# Fitting a minibinder to a winged helix-turn-helix regulator

A surface that mixes acids, histidines and small hydrocarbon patches poses an awkward problem: a binder has to cover the greasy parts without stranding the charges beside them. That was the character of this site on a winged helix-turn-helix transcriptional regulator from Acidobacteriota, approached here with an 88-residue minibinder. All structures and binding effects below were computed rather than measured, and they could be mistaken.

Target sequence: MKPDDHLFLRIADRLKALSDPNRLKILHALEHHEMCVSEIRDLIGGSQANVSKHLARMRQSGLLEARREGTNVYYRVADSTAFAVCRTVCDALESQAVTERDALARGRAAAGGQIR

Starting binder: GGAEEAKEIARRIFEEVYRRYGREDLSGAAIAFNRLAWSELRRRIPPEYYDDFKETVEELLEKYGFTPEDRERGRRIVDHFLERLRRR

The two are predicted to dock like this:
């Protein structure tokens, strides 16, 4: 495998780990400080097993890292650049929504206001 | 003073988040709330006023009609958040 192909595989894996609403919520919950599984579960809801599965996937991809303290495992963001990826996509979606709403409003005015 | 400032921060951030998320996405709301509150509290509020913040959040959860289950979950979330903030 060429060096460039290895990099693209790593990029793809990182992005796949982000492509889940719950994993995006977990990422943003950990922005300022680490949390254990029970704290993350309180924030995002769902079963402890499902939350642990998401955390394992995110750790495997390099998004998160974990440390053990006593009987607890604490997770923290290992790759803070993931926030920039999310922000870029969020900004684009917001811009598209504004453009689409403005176009629909103009179309509604032209057609007598029947389109939302 | 410090107590009133802590209450004001809680009200302001809660109402902003409630406007965006309502009661239908507690997870998204709680995450947004904690992200906004972290820098404000760390920068402006001594820990002795964290109870004023917590009590105000609990009052707002009741005022805005969150279910008893969601209010209890919200209390746990605030407790964990403030514990982390105390550790710096």
């Amino acid at each position: 495998m060429k060096p460039d192909d290895h990099l693209f595989l790593r990029i793809a894996d990182r992005l796949k780990a982000l492509s889940d609403p719950n994993r995006l919520k977990i990422l943003h919950a950990l922005e300022h400080h680490e949390m254990c599984v029970s704290e993350i579960r309180d924030l995002i809801g769902g079963s402890q097993a499902n939350v642990s599965k998401h955390l394992a996937r995110m750790r495997q991809s390099g998004l998160l890292e974990a440390r053990r303290e006593g009987t607890n495992v604490y997770y923290r963001v290992a790759d803070s650049t993931a926030f920039a990826v999310c922000r870029t996509v969020c900004d684009a979606l917001e811009s598209q929504a504004v453009t689409e709403r403005d176009a629909l409003a103009r179309g509604r005015a032209a057609a007598g206001g029947q389109i939302r | 003073g410090g107590a009133e400032e802590a209450k004001e921060i809680a009200r302001r951030i809660f109402e902003e988040v409630y406007r965006r998320y309502g009661r239908e996405d507690l997870s998204g709301a709680a995450i947004a709330f904690n992200r906004l509150a972290w820098s404000e509290l760390r920068r402006r509020i001594p820990p002795e006023y964290y109870d004023d913040f917590k009590e105000t959040v609990e009052e707002l959860l009741e005022k805005y009609g969150f279910t008893p289950e969601d209010r209890e979950r919200g209390r746990r979330i605030v407790d964990h958040f403030l514990e982390r903030l105390r550790r710096r």

The target offered K25, H28, A29, E39, D42, L43 and I44 on helices, and a loop running from E31 to M35. The binder met them mainly with its second and fourth helices. Each trial changed the current lead, the best design so far, and was compared with it.

## Trial 1: A30M

Binder A30, on helix 2, only grazed target L43. Changing it to methionine was predicted to impair binding.

The longer side chain made no better contact with L43, while binder S27 stopped packing against target K25 and binder R84 left target Y74. The extra bulk may have nudged the binder out of position. Alanine stayed.

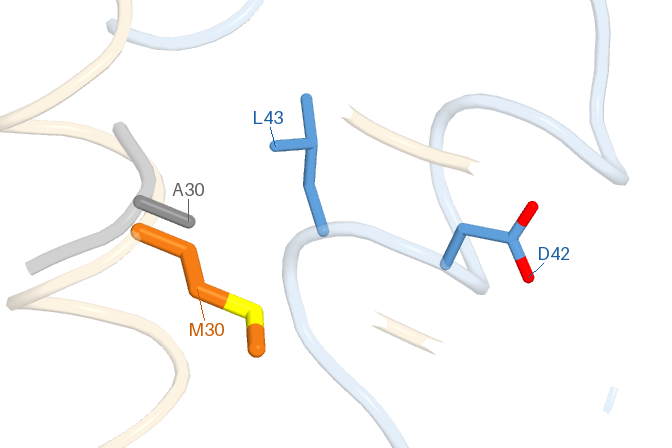
A30M near target D42 and L43, with the old side chain gray, the new one orange and target residues blue. Only one of the repeated predictions is pictured each time, with dashes for its possible hydrogen bonds; a bond that most other predictions lack is treated as absent in the text.

## Trial 2: S27A and R76Y

Binder S27 lay against target K25 and I44 and hydrogen-bonded to the backbone of L43 and I44. Binder R76, on helix 4, formed a salt bridge with target D42. Replacing them with alanine and tyrosine appeared highly unfavorable to predicted binding.

No reliable bound arrangement emerged, and the pair was dropped. Both changes removed a polar partner for the target, so this trial alone could not apportion blame.

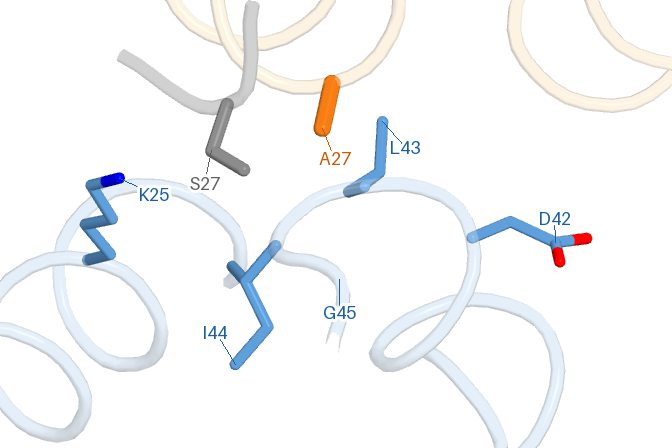
S27A with target K25, L43 and I44.

## Trial 3: S27T and I31L

Here binder S27 became threonine, and I31, which rested on target K25, H28, A29 and L43, became leucine. The variant was predicted to bind more loosely than the current lead.

Threonine kept serine's contacts, but leucine lost target H28. So did binder R35, and two salt bridges disappeared: binder D25 to target K25, and binder R35 to target E31. Altered branching may have shifted helix 2, though either change could have been responsible. Neither was kept.

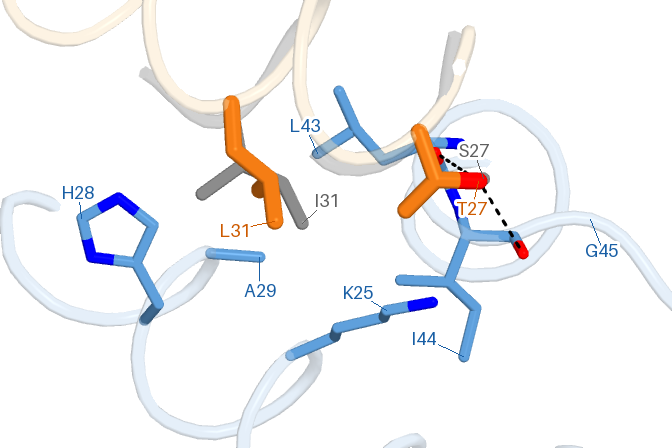
S27T and I31L among target K25, H28, A29, L43 and I44.

## Trial 4: I31A and I77K

Binder I31, in its patch around target A29, became alanine. Binder I77, which packed against target D42 and L43, became lysine. The computed verdict was a severe impairment.

The complex could not be modelled with confidence. Lysine might have paired with D42, but together the changes probably stripped too much hydrophobic cover from around L43. Both isoleucines remained.

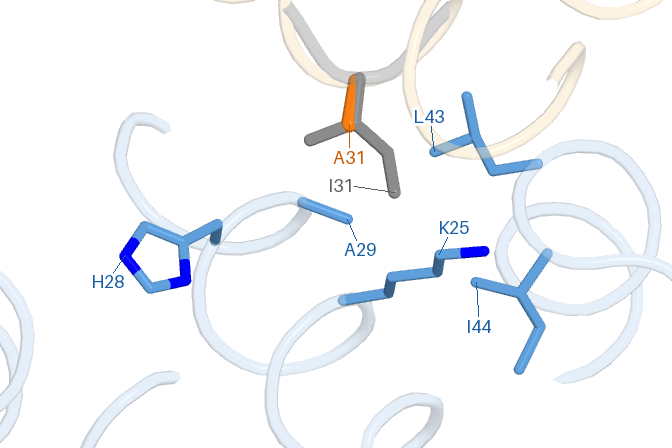
I31A, laid onto the earlier design's pose, with target K25, H28, A29 and L43.

## Trial 5: I31F

Binder I31, nestled among target K25, H28, A29 and L43, was changed to phenylalanine. This seemed to be strongly unfavorable to modelled binding.

There was no trustworthy pose to inspect, and the change was discarded. Both residues are hydrophobic, which points to shape: a rigid ring was probably too large for the space.

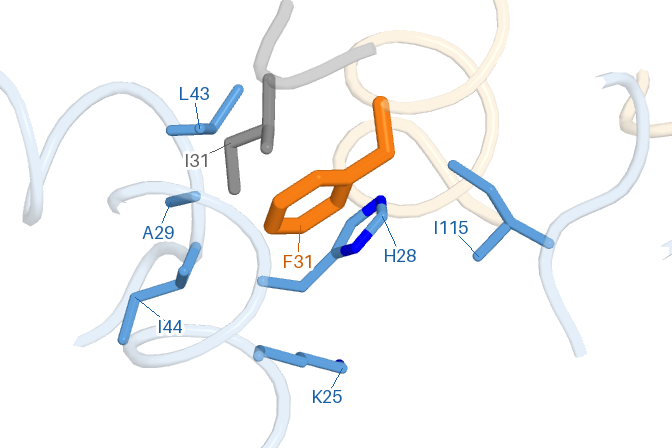
I31F with target K25, H28, A29 and L43.

## Trial 6: R84L

Binder R84 lay along target H33 and Y74 and formed a salt bridge with E39. With leucine there, the binder was expected to be far weaker than the current lead.

The prediction settled on no dependable complex. Leucine offers neither charge nor hydrogen bonds, so it likely left target E39 short of a polar partner. Arginine was retained.

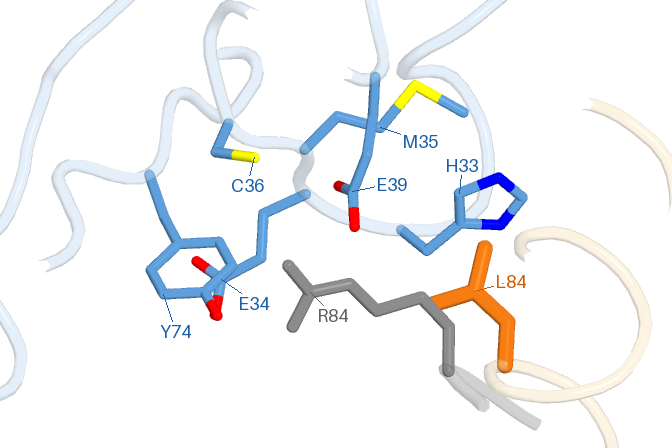
R84L near target H33, E39 and Y74.

## Trial 7: H80A and F81N

Binder H80 packed against target E39 and D42 and hydrogen-bonded to D42, while F81 only brushed target H33. Changing them to alanine and asparagine was a probable wash for predicted binding.

Neither new residue made much contact. On helix 2, binder S27 traded its backbone hydrogen bonds for one to target K25, A30 and N34 settled against target L43, and I31 left target A29. These shifts may have offset one another. The current lead stood.

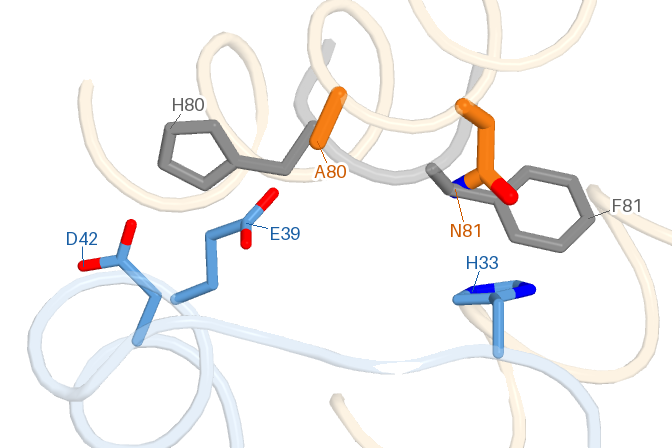
H80A and F81N with target H33, E39 and D42.

## Trial 8: R35E and R84E

Binder R35 packed on target H28 and paired with E31, much as binder R84 paired with target E39. Turning both arginines into glutamates appeared very damaging to computed binding.

No credible pose was found. Each reversal would put an acid opposite an acid, making repulsion the likely cause, although their separate costs were unknown. Both were rejected.

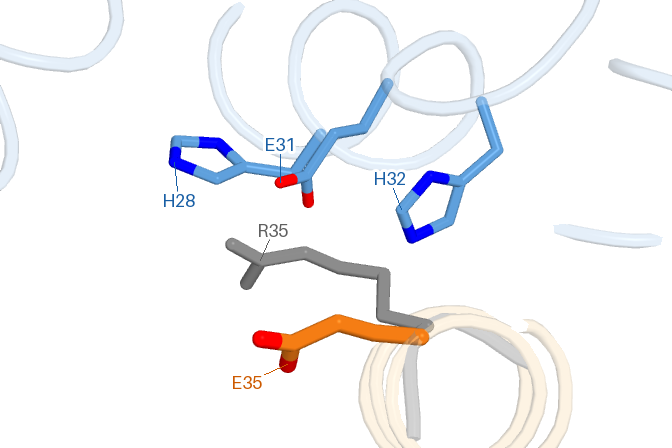
R35E, laid onto the earlier design's pose, with target H28, E31 and H32.

## Trial 9: R76Y

Binder R76, which both packed against and paired with target D42, became tyrosine, this time alone. The variant was predicted to be much looser than the current lead.

It yielded no convincing complex and was set aside. Tyrosine can donate a hydrogen bond but lacks the positive charge that probably mattered here. This change was enough to account for trial 2, leaving the effect of S27A unknown.

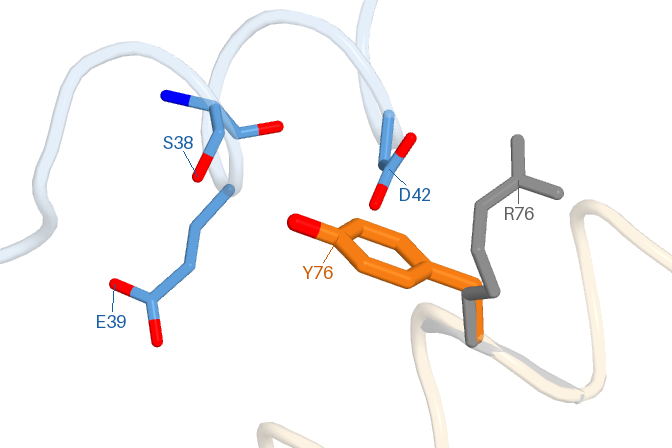
R76Y, laid onto the earlier design's pose, with target S38, E39 and D42.

## Trial 10: R76F

The same binder arginine, salt-bridged to target D42, was changed to phenylalanine. The prediction was a large impairment.

Again the binder could not be placed reliably. Two aromatic replacements with the same result suggested that D42 needed a flexible cation opposite it. R76 stayed.

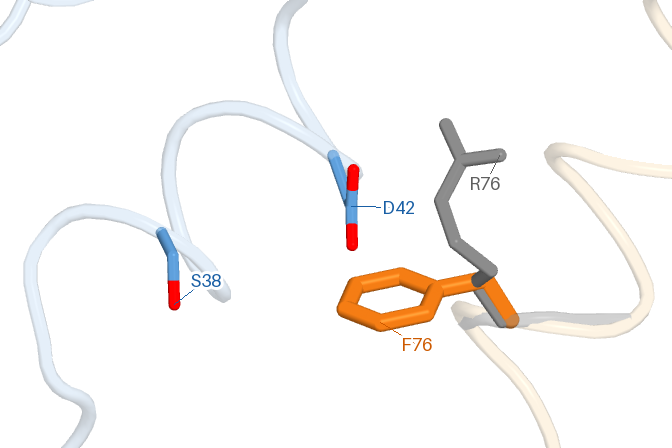
R76F, laid onto the earlier design's pose, with target S38 and D42.

## Trial 11: A30Y

Binder A30, at the fringe of target L43, became tyrosine. In the current lead, this looked sharply unfavorable to predicted binding.

No well-defined complex resulted, so alanine was kept. Taken with A30M, this suggested that the position had little spare room despite its light contact.

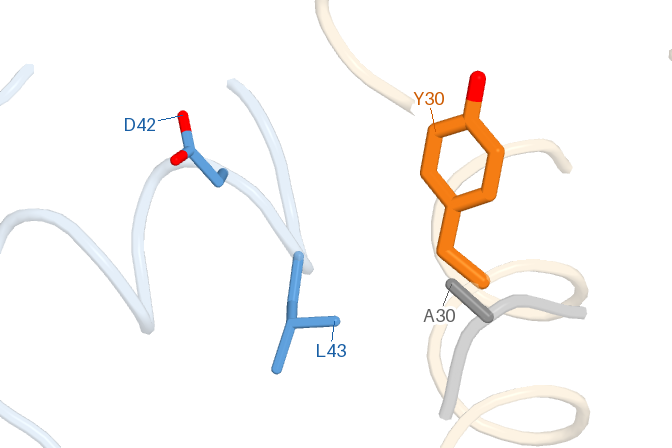
A30Y near target D42 and L43.

## Trial 12: N34Y

Binder N34, one helical turn further along, also made only glancing contact with target L43. With tyrosine there, the binder was predicted to be tighter than the current lead.

The ring packed against target H33, M35 and L43, and the tyrosine hydrogen-bonded to H33. Binder S27 swapped its backbone hydrogen bonds for one to target K25, and binder H80 lost its bond to target D42. Covering a partly hydrophobic patch while satisfying a histidine apparently outweighed those losses. N34Y was carried forward.

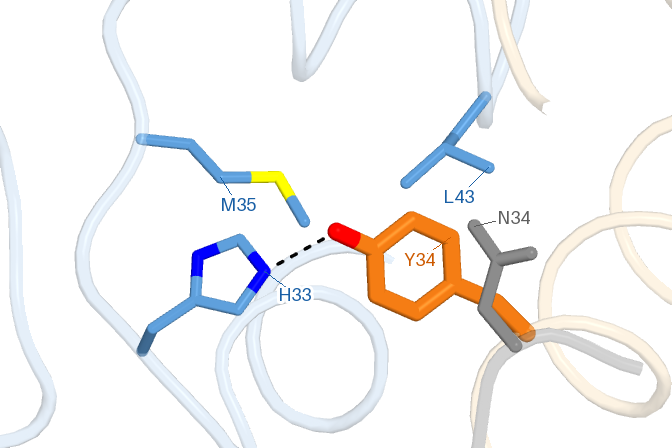
N34Y with target H33, M35 and L43.

## Trial 13: I31V

In the current lead, binder I31 touched target K25, H28 and A29. Shortening it to valine was a probable improvement in modelled binding.

Valine held all three contacts, and binder A30 now packed against target L43. Shedding one carbon while keeping the branch near the backbone may have let the helix sit closer, consistent with the crowding inferred for phenylalanine. V31 joined the current lead.

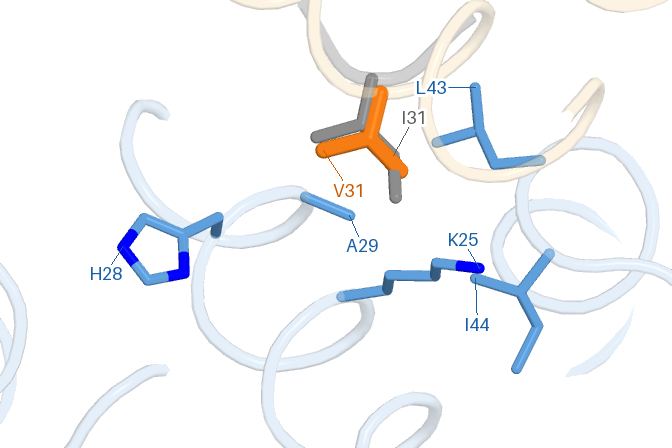
I31V among target K25, H28, A29 and L43.

## Trial 14: D25E

Binder D25, in a loop, formed a salt bridge with target K25. Lengthening it to glutamate seemed unfavorable to predicted binding.

The salt bridge survived, so the contacts did not explain the decline. Aspartate was retained.

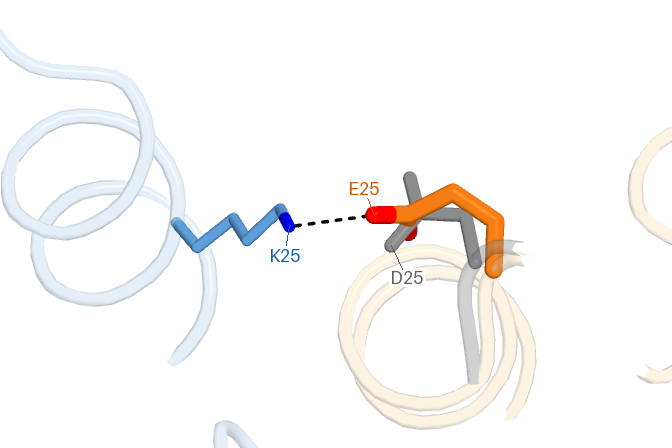
D25E with target K25.

## Trial 15: S39L

Binder S39, on helix 2, skimmed target H32. The leucine variant was expected to bind far more weakly than the current lead.

Leucine gained no real packing, and binder R35 now sat near the like-charged target R87. That repulsion may have contributed, but it hardly explained so large a drop. Serine stayed.

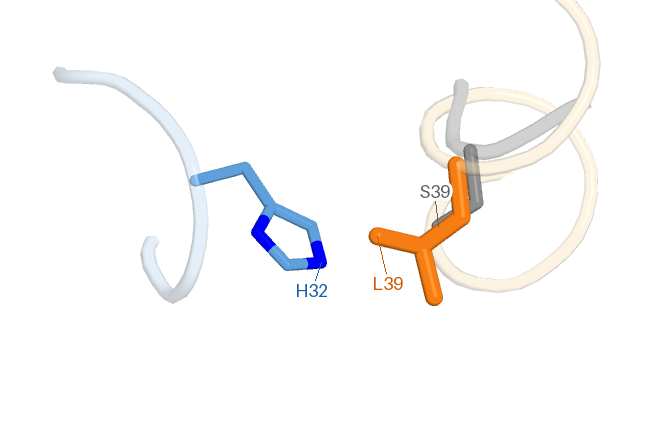
S39L with target H32.

## Trial 16: D25E and Y34E

Binder D25, the partner of target K25, and Y34, which covered target H33, M35 and L43, both became glutamate. The result was a major predicted impairment.

The salt bridge to K25 persisted, but binder E34 reached only L43, giving up the other packing and the hydrogen bond to H33. Small contact gains elsewhere on helix 2 did not compensate. Since D25E alone had cost less, replacing the ring with a charge probably added to the damage. Neither change was kept.

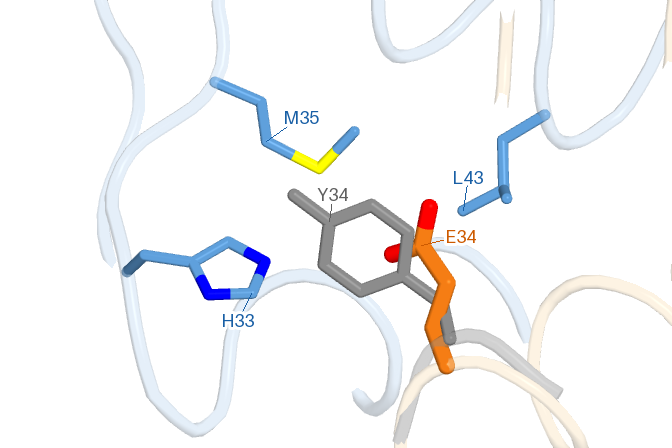
Y34E with target H33, M35 and L43.

## Trial 17: S27D and V31D

Binder S27 hydrogen-bonded to target K25 and packed against it and I44, while V31 rested on target K25, H28 and A29. Aspartate at both positions appeared deeply unfavorable to computed binding.

No dependable pose remained, and the pair was rejected. Although target K25 might attract acids, burying carboxylates against a hydrocarbon patch likely cost more than it returned.

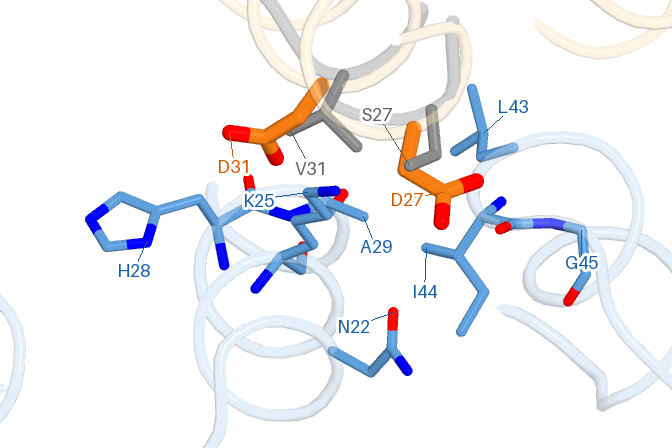
V31D and S27D, laid onto the earlier design's pose, with target K25, H28, A29 and I44.

## Trial 18: E83R and R84H

Binder E83 had no lasting target contact. Its neighbor R84 packed on target H33, hydrogen-bonded to the backbone of E34 and paired with E39. With arginine at 83 and histidine at 84, the binder was predicted to be tighter than the current lead.

Binder R83 took over the salt bridge to target E39, while H84 packed against H33 and E39 and hydrogen-bonded to E39. Binder H80 regained its packing and hydrogen bond with target D42. Unlike R84L, this pair kept polar partners facing E39, which probably helped, though neither change was tested alone. Both were carried forward.

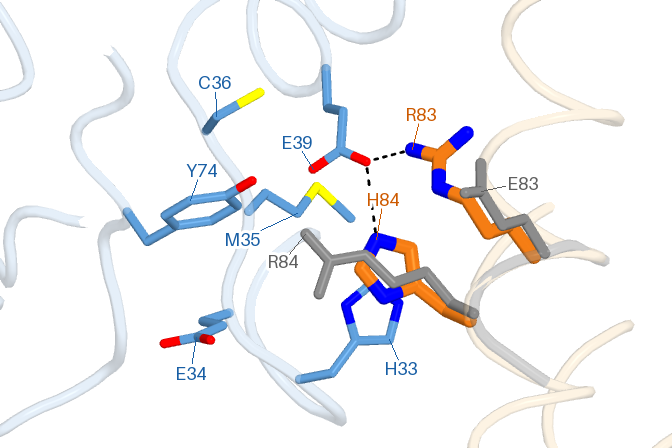
R84H and E83R with target H33, E34 and E39.

## Trial 19: G28N and Y50F

Binder G28 lightly touched target K25, and Y50, on helix 3, had no consistent target contact. Changing them to asparagine and phenylalanine was a probable impairment of predicted binding.

Neither gained contacts, and target K25 lost both its salt bridge with binder D25 and its packing with binder V31. Asparagine may have disturbed that corner, but an indirect effect of Y50F could not be excluded. Both were dropped.

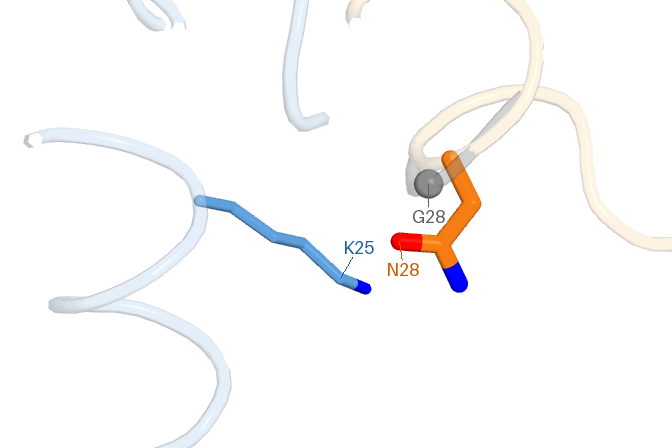
G28N with target K25.

## The final design

The best design came from trial 18 and carried I31V, N34Y, E83R and R84H. It was predicted to bind far better than the starting binder, with a confidently modelled interface.

Final binder: GGAEEAKEIARRIFEEVYRRYGREDLSGAAVAFYRLAWSELRRRIPPEYYDDFKETVEELLEKYGFTPEDRERGRRIVDHFLRHLRRR

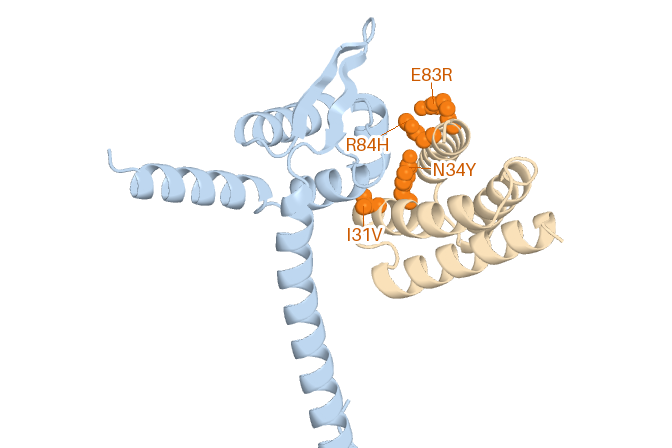
The final complex, with the target pale blue, the binder pale orange and side chains that differ from the start shown as orange spheres.

## What this target wants

On binder helix 2, the predictions favored a close fit: small alanine at 30 against target L43, compact valine at 31 against K25, H28 and A29, and tyrosine at 34 spanning H33, M35 and L43. Binder W38 against target H32 and H33, and I77 against D42 and L43, completed the packing, though neither was varied alone.

Around that core, they favored matched polar partners. Binder D25 and S27 served target K25, R35 met E31, R76 and H80 met D42, and R83 with H84 met E39. Binder R73, never varied, bonded to the backbone of target D42 and L43.

The predictions argued against bulk at binder positions 30, 31 and 39, aromatic rings at 76, and leucine at 84. Combinations that put acids into the packed core or opposite the target's own acids also fared poorly.